Substitutions in a Minibinder against a DUF2442 Domain-Containing Protein

The target was a bacterial DUF2442 domain-containing protein; DUF marks a domain of unknown function. The sequence used may be one domain of a larger protein.

Target sequence: MKEYHTVSAISFTATTMSVQIDGVERVFDLAALSEKLAKASEQERREFEISPAGYGIHWPRIDEDLSVDGLLGVVHAPATQRKTA

The site combined loops carrying Tyr4, Glu49, Ser51, Pro52, Tyr55 and His76 with strand residues His58, Asp65, Leu66 and Ser67, and a helix beginning near Asp69. It therefore offered aromatic rings, a proline surface and several acidic groups.

The binder was a 93-residue helical minibinder. It met the target mainly through helix 3, helix 4 and the loop between them.

Starting design: SLKLIIKEIKKELRKLEKEVKKEPAPEEEIEEHLRIIKEMLRIVDKMNEKEAKKFLGDVKREGRLAKEDGLSALNIVDIIYVYPKVKLPHLLQ

Each mutant was compared with the working design, meaning the best design so far. None of this was measured: the structures were predicted by computer, and the effects were judged from those models at the binding interface.

1. Isoleucine 6 to lysine was combined with valine 82 to glutamate. Ile6, on helix 1, had no steady target contact; Val82, on helix 4, lay against target Pro52 and Ala53. For this binder, the pair was predicted to be binding-neutral, and the working design stayed as it was. Glu82 kept both of valine's neighbours, which may be why little changed. Elsewhere, the binder's Asn75 gained a hydrogen bond to target Tyr4.

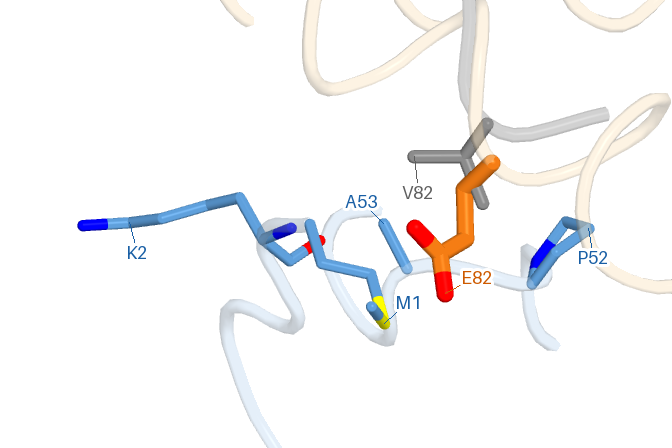
Binder valine 82 (gray) and its glutamate replacement (orange), with target Met1, Lys2, Pro52 and Ala53 in blue. These views use one predicted model apiece and draw its polar contacts as dashes; a bond that most other predictions lack is treated as absent in the text.

2. Next came asparagine 75 to leucine, again with valine 82 to glutamate. Asn75, on helix 4, only grazed target Tyr4, while Val82 touched Pro52 and Ala53. Together they were predicted to hurt binding to the target, and the mutant was set aside. Neither new side chain could be placed reliably in the model, so the contacts gave no explanation.

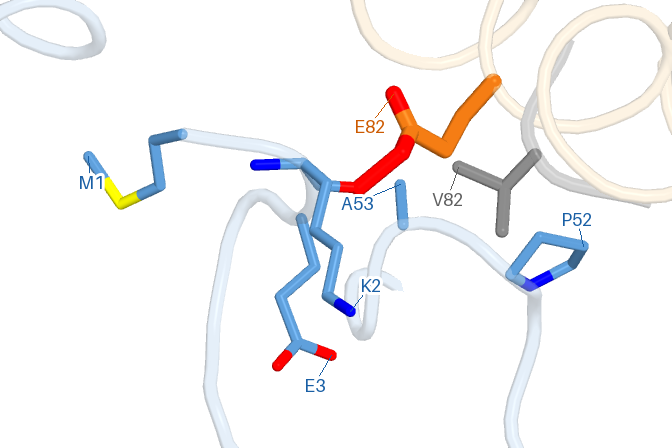
Valine 82 to glutamate in the binder, with target Met1, Lys2, Glu3, Pro52 and Ala53.

3. Glycine 63 to isoleucine, on helix 3, was paired with valine 82 to glutamate. Gly63 touched nothing on the target; Val82 had its usual contacts with Pro52 and Ala53. With both introduced into the binder, binding was predicted to improve, and this mutant became the working design. Glu82 kept its old neighbours and added contact and a hydrogen bond with target Tyr4, a bond valine's side chain cannot make. That may have helped, but the trial did not separate the two substitutions, and Ile63 itself made no steady contact. Lys54 also formed a salt bridge with target Glu49, while Leu65 lost its contacts with Tyr55 and Ser67.

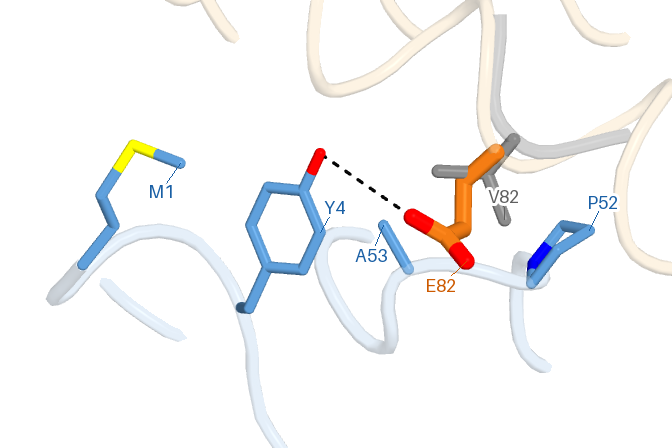
Valine 82 to glutamate in the binder, with target Met1, Tyr4, Pro52 and Ala53.

4. Aspartate 58 to histidine was combined with leucine 71 to glutamine. Asp58, on helix 3, sat near target Glu49, which is also negative. Leu71, in the loop, lay against target Glu3, Tyr55 and His76. For this binder, the pair was predicted to hinder binding, and the working design stood. His58 only brushed Ser51 and Pro52. Gln71 kept Tyr55 and gained a hydrogen bond to target Asp69, but lost Glu3 and His76; that narrower contact may have contributed.

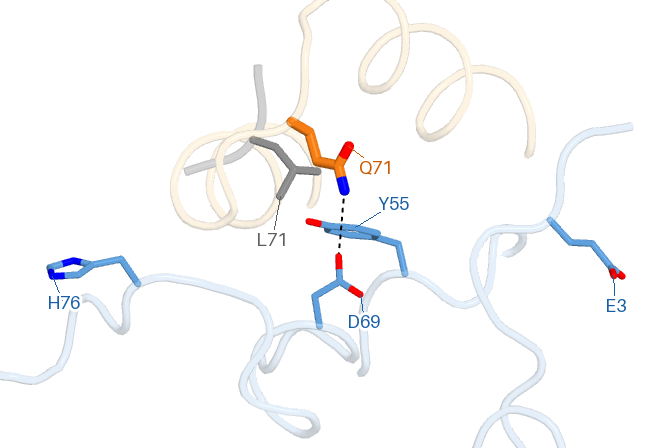
Leucine 71 to glutamine in the binder, with target Glu3, Tyr55, Asp69 and His76.

5. The next substitution was aspartate 69 to valine, at the end of helix 3. The binder's Asp69 hydrogen-bonded to target Tyr55 and Ser67, although it also sat near the target's own Asp69. The change was predicted to hurt binding severely, and it was not kept. The model gave no dependable position for Val69. Valine's side chain cannot form hydrogen bonds, which probably mattered more than any relief from the neighbouring like charge.

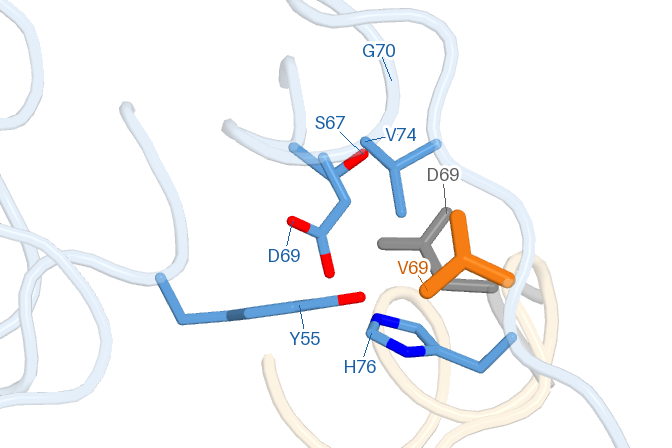
Aspartate 69 to valine in the binder, with target Tyr55, Ser67, Asp69, Gly70, Val74 and His76.

6. Isoleucine 79 to arginine followed, on helix 4, where Ile79 rested against target Glu3 and Tyr55. With arginine introduced into the binder, binding was predicted to weaken greatly, and the working design was unchanged. Arg79 had no reliable placement. A likely reason is that a long, charged side chain replaced a compact, nonpolar one.

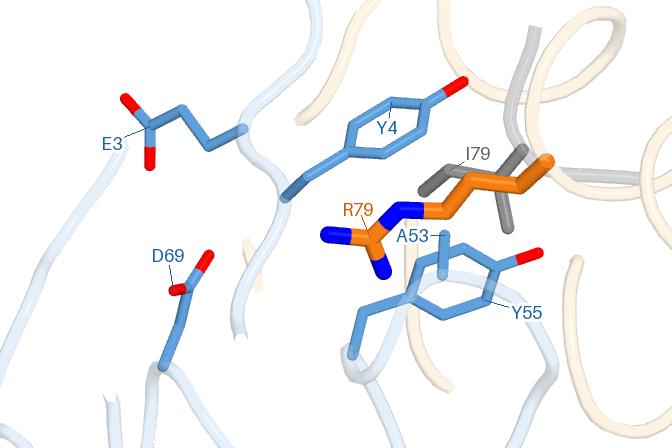
Isoleucine 79 to arginine in the binder, with target Glu3, Tyr4, Ala53, Tyr55 and Asp69.

7. Asparagine 75 to histidine was tried alone. Asn75 now made only slight contact with target Met1 and Glu3. For this binder, the substitution was predicted to be roughly binding-neutral, and the working design was retained. His75 held no steady contact. Leu65 regained Tyr55 and Ser67, while Glu82 and the backbone of Asp78 each lost a hydrogen bond to Tyr4; these gains and losses may have offset one another.

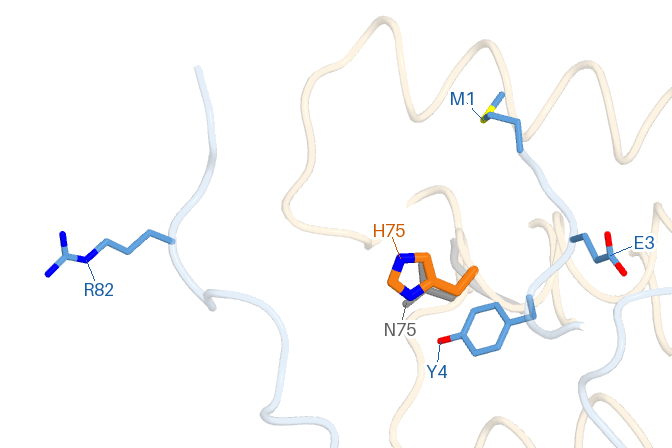
Asparagine 75 to histidine in the binder, with target Met1, Glu3, Tyr4 and Arg82.

8. Leucine 71 to isoleucine was joined by tyrosine 83 to histidine. Leu71 touched target Glu3, Tyr55 and His76; Tyr83, on helix 4, lay against Pro52. The pair was predicted to hurt binding by a wide margin, and it was dropped. Neither replacement settled into a trustworthy position, so the loss could not be divided between them or explained from contacts.

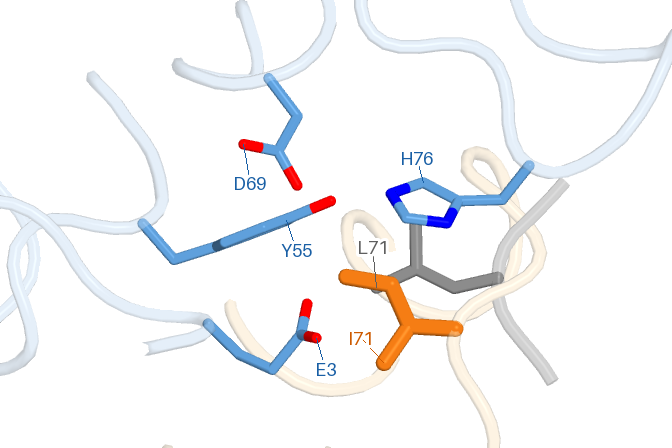
Leucine 71 to isoleucine in the binder, with target Glu3, Tyr55, Asp69 and His76.

9. Leucine 65 to phenylalanine changed the middle of helix 3, where Leu65 steadily touched only target Asp65. With phenylalanine introduced, binding was predicted to weaken greatly, and the working design remained. Yet Phe65 met more of the target: Tyr55, Gly56, Asp65, Leu66 and Ser67. The binder's Ala66 lost Tyr55, perhaps because the larger ring crowded it. The contacts alone did not account for so large a drop.

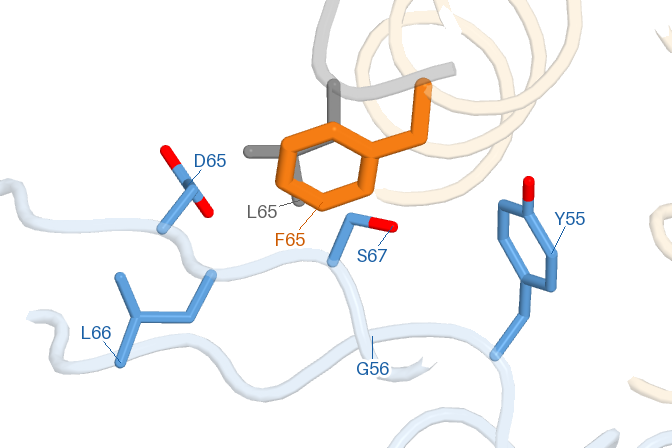
Leucine 65 to phenylalanine in the binder, with target Tyr55, Gly56, Asp65, Leu66 and Ser67.

10. Arginine 61 to glutamine was another single change on helix 3. Arg61 formed a salt bridge with target Asp65 and lay against His58. For this binder, the substitution was predicted to hinder binding strongly, and it was not carried forward. Gln61 still touched His58 but lost the salt bridge, the likely reason being that glutamine has no positive charge to pair with aspartate.

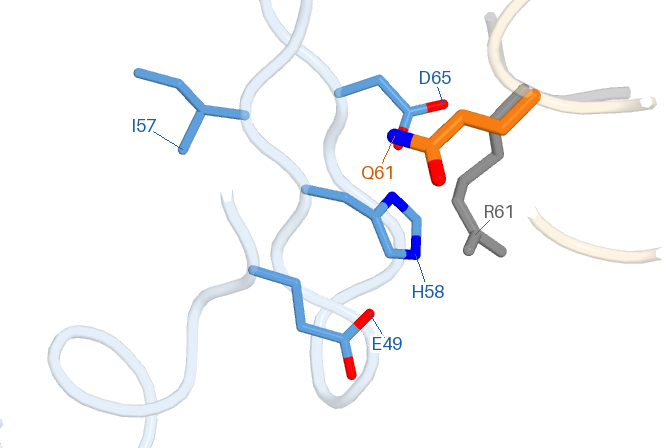
Arginine 61 to glutamine in the binder, with target Glu49, Ile57, His58 and Asp65.

11. Three substitutions came together: leucine 71 to glutamine, leucine 74 to glutamate and asparagine 75 to leucine. Leu71 touched target Glu3, Tyr55 and His76, Leu74 touched nothing steadily, and Asn75 grazed Met1 and Glu3. The set was predicted to help binding to the target and became the working design. Gln71 now hydrogen-bonded to target Tyr4, Tyr55, Asp69 and His76, and Leu75 rested on Tyr4. Glutamine's polar side chain probably suited these polar neighbours, but no single substitution could be credited. Glu82 lost its hydrogen bond to Tyr4, so that bond was not essential to the gain.

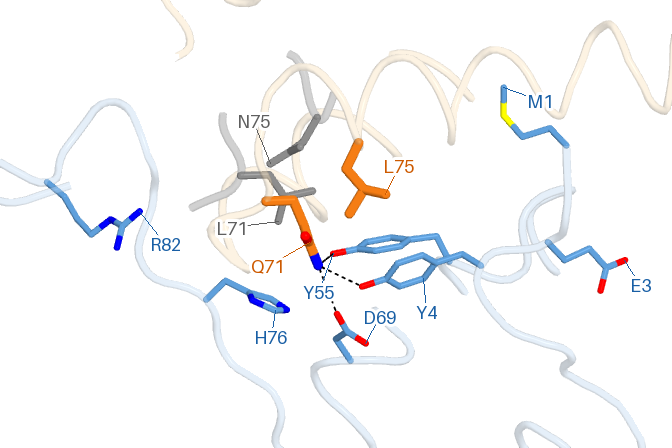
Leucine 71 to glutamine and asparagine 75 to leucine in the binder, with target Met1, Glu3, Tyr4, Tyr55, Asp69, His76 and Arg82.

12. Arginine 61 to tyrosine was paired with lysine 67 to isoleucine, both on helix 3. Arg61 held its salt bridge with target Asp65 and its contact with His58; Lys67 had no steady contact. With both introduced, binding was predicted to weaken greatly, and the mutant was rejected. Neither new residue was placed with confidence. Tyrosine's lack of a positive charge for Asp65 may have contributed.

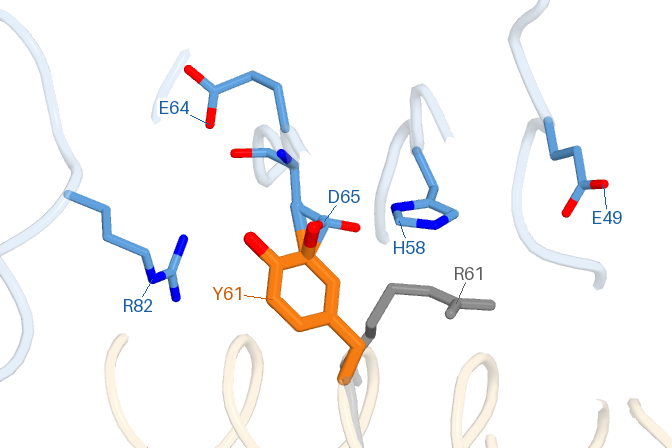
Arginine 61 to tyrosine in the binder, with target Glu49, His58, Glu64, Asp65 and Arg82.

13. Arginine 61 to tyrosine returned with leucine 65 to valine and aspartate 78 to tyrosine. Arg61 contacted target His58 and Asp65; Leu65 met Tyr55, Asp65, Leu66 and Ser67; Asp78, on helix 4, touched Met1. For this binder, the trio was predicted to hinder binding strongly, leaving the working design in place. All three replacements lacked a reliable position. Loss of arginine's charge was again a plausible factor, but the trial isolated none of the changes.

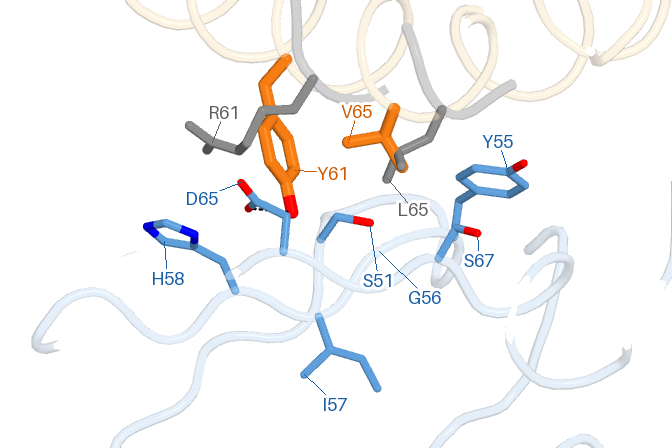
Arginine 61 to tyrosine and leucine 65 to valine in the binder, with target Ser51, Tyr55, Gly56, Ile57, His58, Asp65 and Ser67.

14. Lysine 54 to valine was combined with glutamate 62 to alanine on helix 3. Lys54 formed a salt bridge with target Glu49, and Glu62 hydrogen-bonded to Ser51. Together the changes were predicted to hurt binding badly, and they were discarded. Val54 had no steady contact, Ala62 only skimmed Tyr55, and the binder shifted on the target. Neither nonpolar side chain could replace the lost polar interactions, a likely part of the cause.

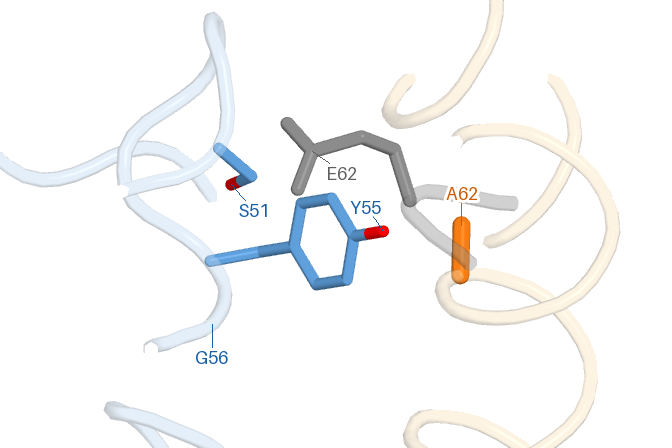
Glutamate 62 to alanine in the binder, with target Ser51, Tyr55 and Gly56.

15. Aspartate 58 to histidine was now tried alone. Asp58 still sat near target Glu49, a like charge. With histidine introduced into the binder, binding was predicted to improve, and the mutant became the working design. His58 made only light contact with Pro52, and Lys54 lost its salt bridge with Glu49. Removing a negative charge from beside Glu49 probably helped more than any new contact.

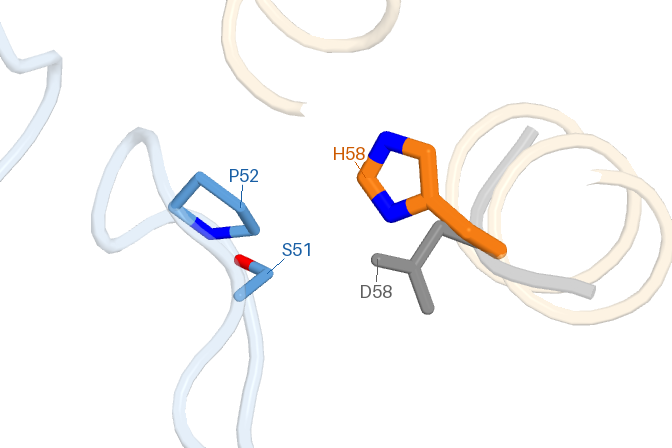
Aspartate 58 to histidine in the binder, with target Ser51 and Pro52.

16. Glutamate 62 to aspartate was joined by alanine 66 to valine. Glu62 hydrogen-bonded to target Ser51, and Ala66 lay against Tyr55. For this binder, the pair was predicted to hinder binding strongly, and the working design was kept. Asp62 bonded to His58 instead of Ser51, perhaps because its side chain is shorter. Val66 kept Tyr55, but Gln71 lost its hydrogen bonds to Tyr4 and Tyr55.

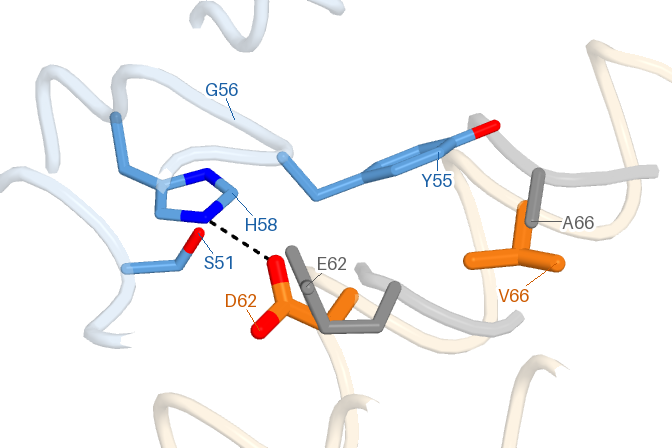
Glutamate 62 to aspartate and alanine 66 to valine in the binder, with target Ser51, Tyr55, Gly56 and His58.

17. Arginine 64 to glutamine was paired with glutamine 71 to asparagine. Arg64, on helix 3, formed a salt bridge with target Asp65; Gln71 hydrogen-bonded to Tyr4, Tyr55, Asp69 and His76. The pair was predicted to hurt binding by a large margin, and it was not adopted. Neither replacement had a dependable position. Glutamine lacks arginine's charge and asparagine is shorter than glutamine, so either change could have contributed.

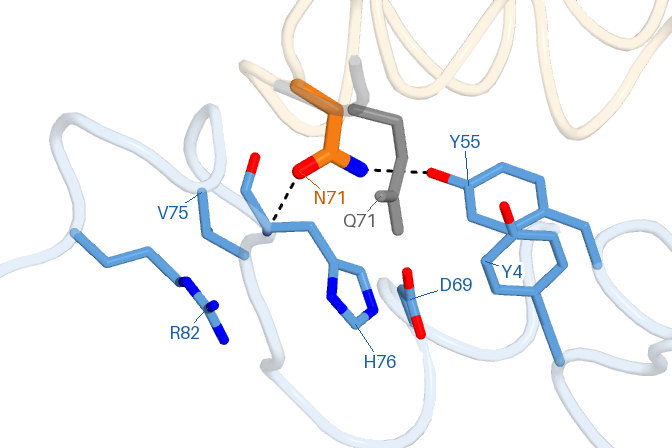
Glutamine 71 to asparagine in the binder, with target Tyr4, Tyr55, Asp69, Val75, His76 and Arg82.

The mutant from trial 15 was the overall best, predicted to bind far better than the starting design. It carried His58, Ile63, Gln71, Glu74, Leu75 and Glu82.

Final design: SLKLIIKEIKKELRKLEKEVKKEPAPEEEIEEHLRIIKEMLRIVDKMNEKEAKKFLGHVKREIRLAKEDGQSAELIVDIIYEYPKVKLPHLLQ

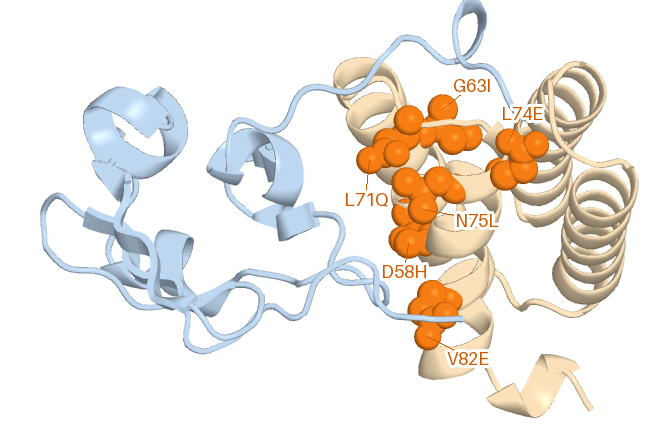
The whole final complex, with the target pale blue, the binder pale orange and the side chains that differ from the start shown as orange spheres.

What this target wanted from a binder, as far as the predictions showed, was a charged and polar helix 3 beside a largely nonpolar stretch of helix 4. The clearest evidence came from single substitutions. Position 61 favored arginine, whose positive charge met target Asp65. Position 69 favored aspartate, which bonded to Tyr55 and Ser67. Position 65 favored leucine over the bulkier phenylalanine, and position 79 favored isoleucine over arginine. At position 58, the predictions favored histidine over an aspartate facing Glu49, although histidine had fared poorly alongside an earlier glutamine 71.

Other lessons were less certain because edits came together. Glutamate 62, arginine 64 and tyrosine 83 appeared worth keeping for their contacts with Ser51, Asp65 and Pro52. Glutamine 71 looked favorable when it reached Tyr4, Tyr55, Asp69 and His76, with leucine 75 resting on Tyr4. Glutamate 82 was tolerated beside Pro52 and Ala53, but its own benefit was never isolated. The predictions advised against removing positive charge facing Asp65, adding negative charge near Glu49, placing arginine at position 79, or judging a substitution by its number of contacts alone.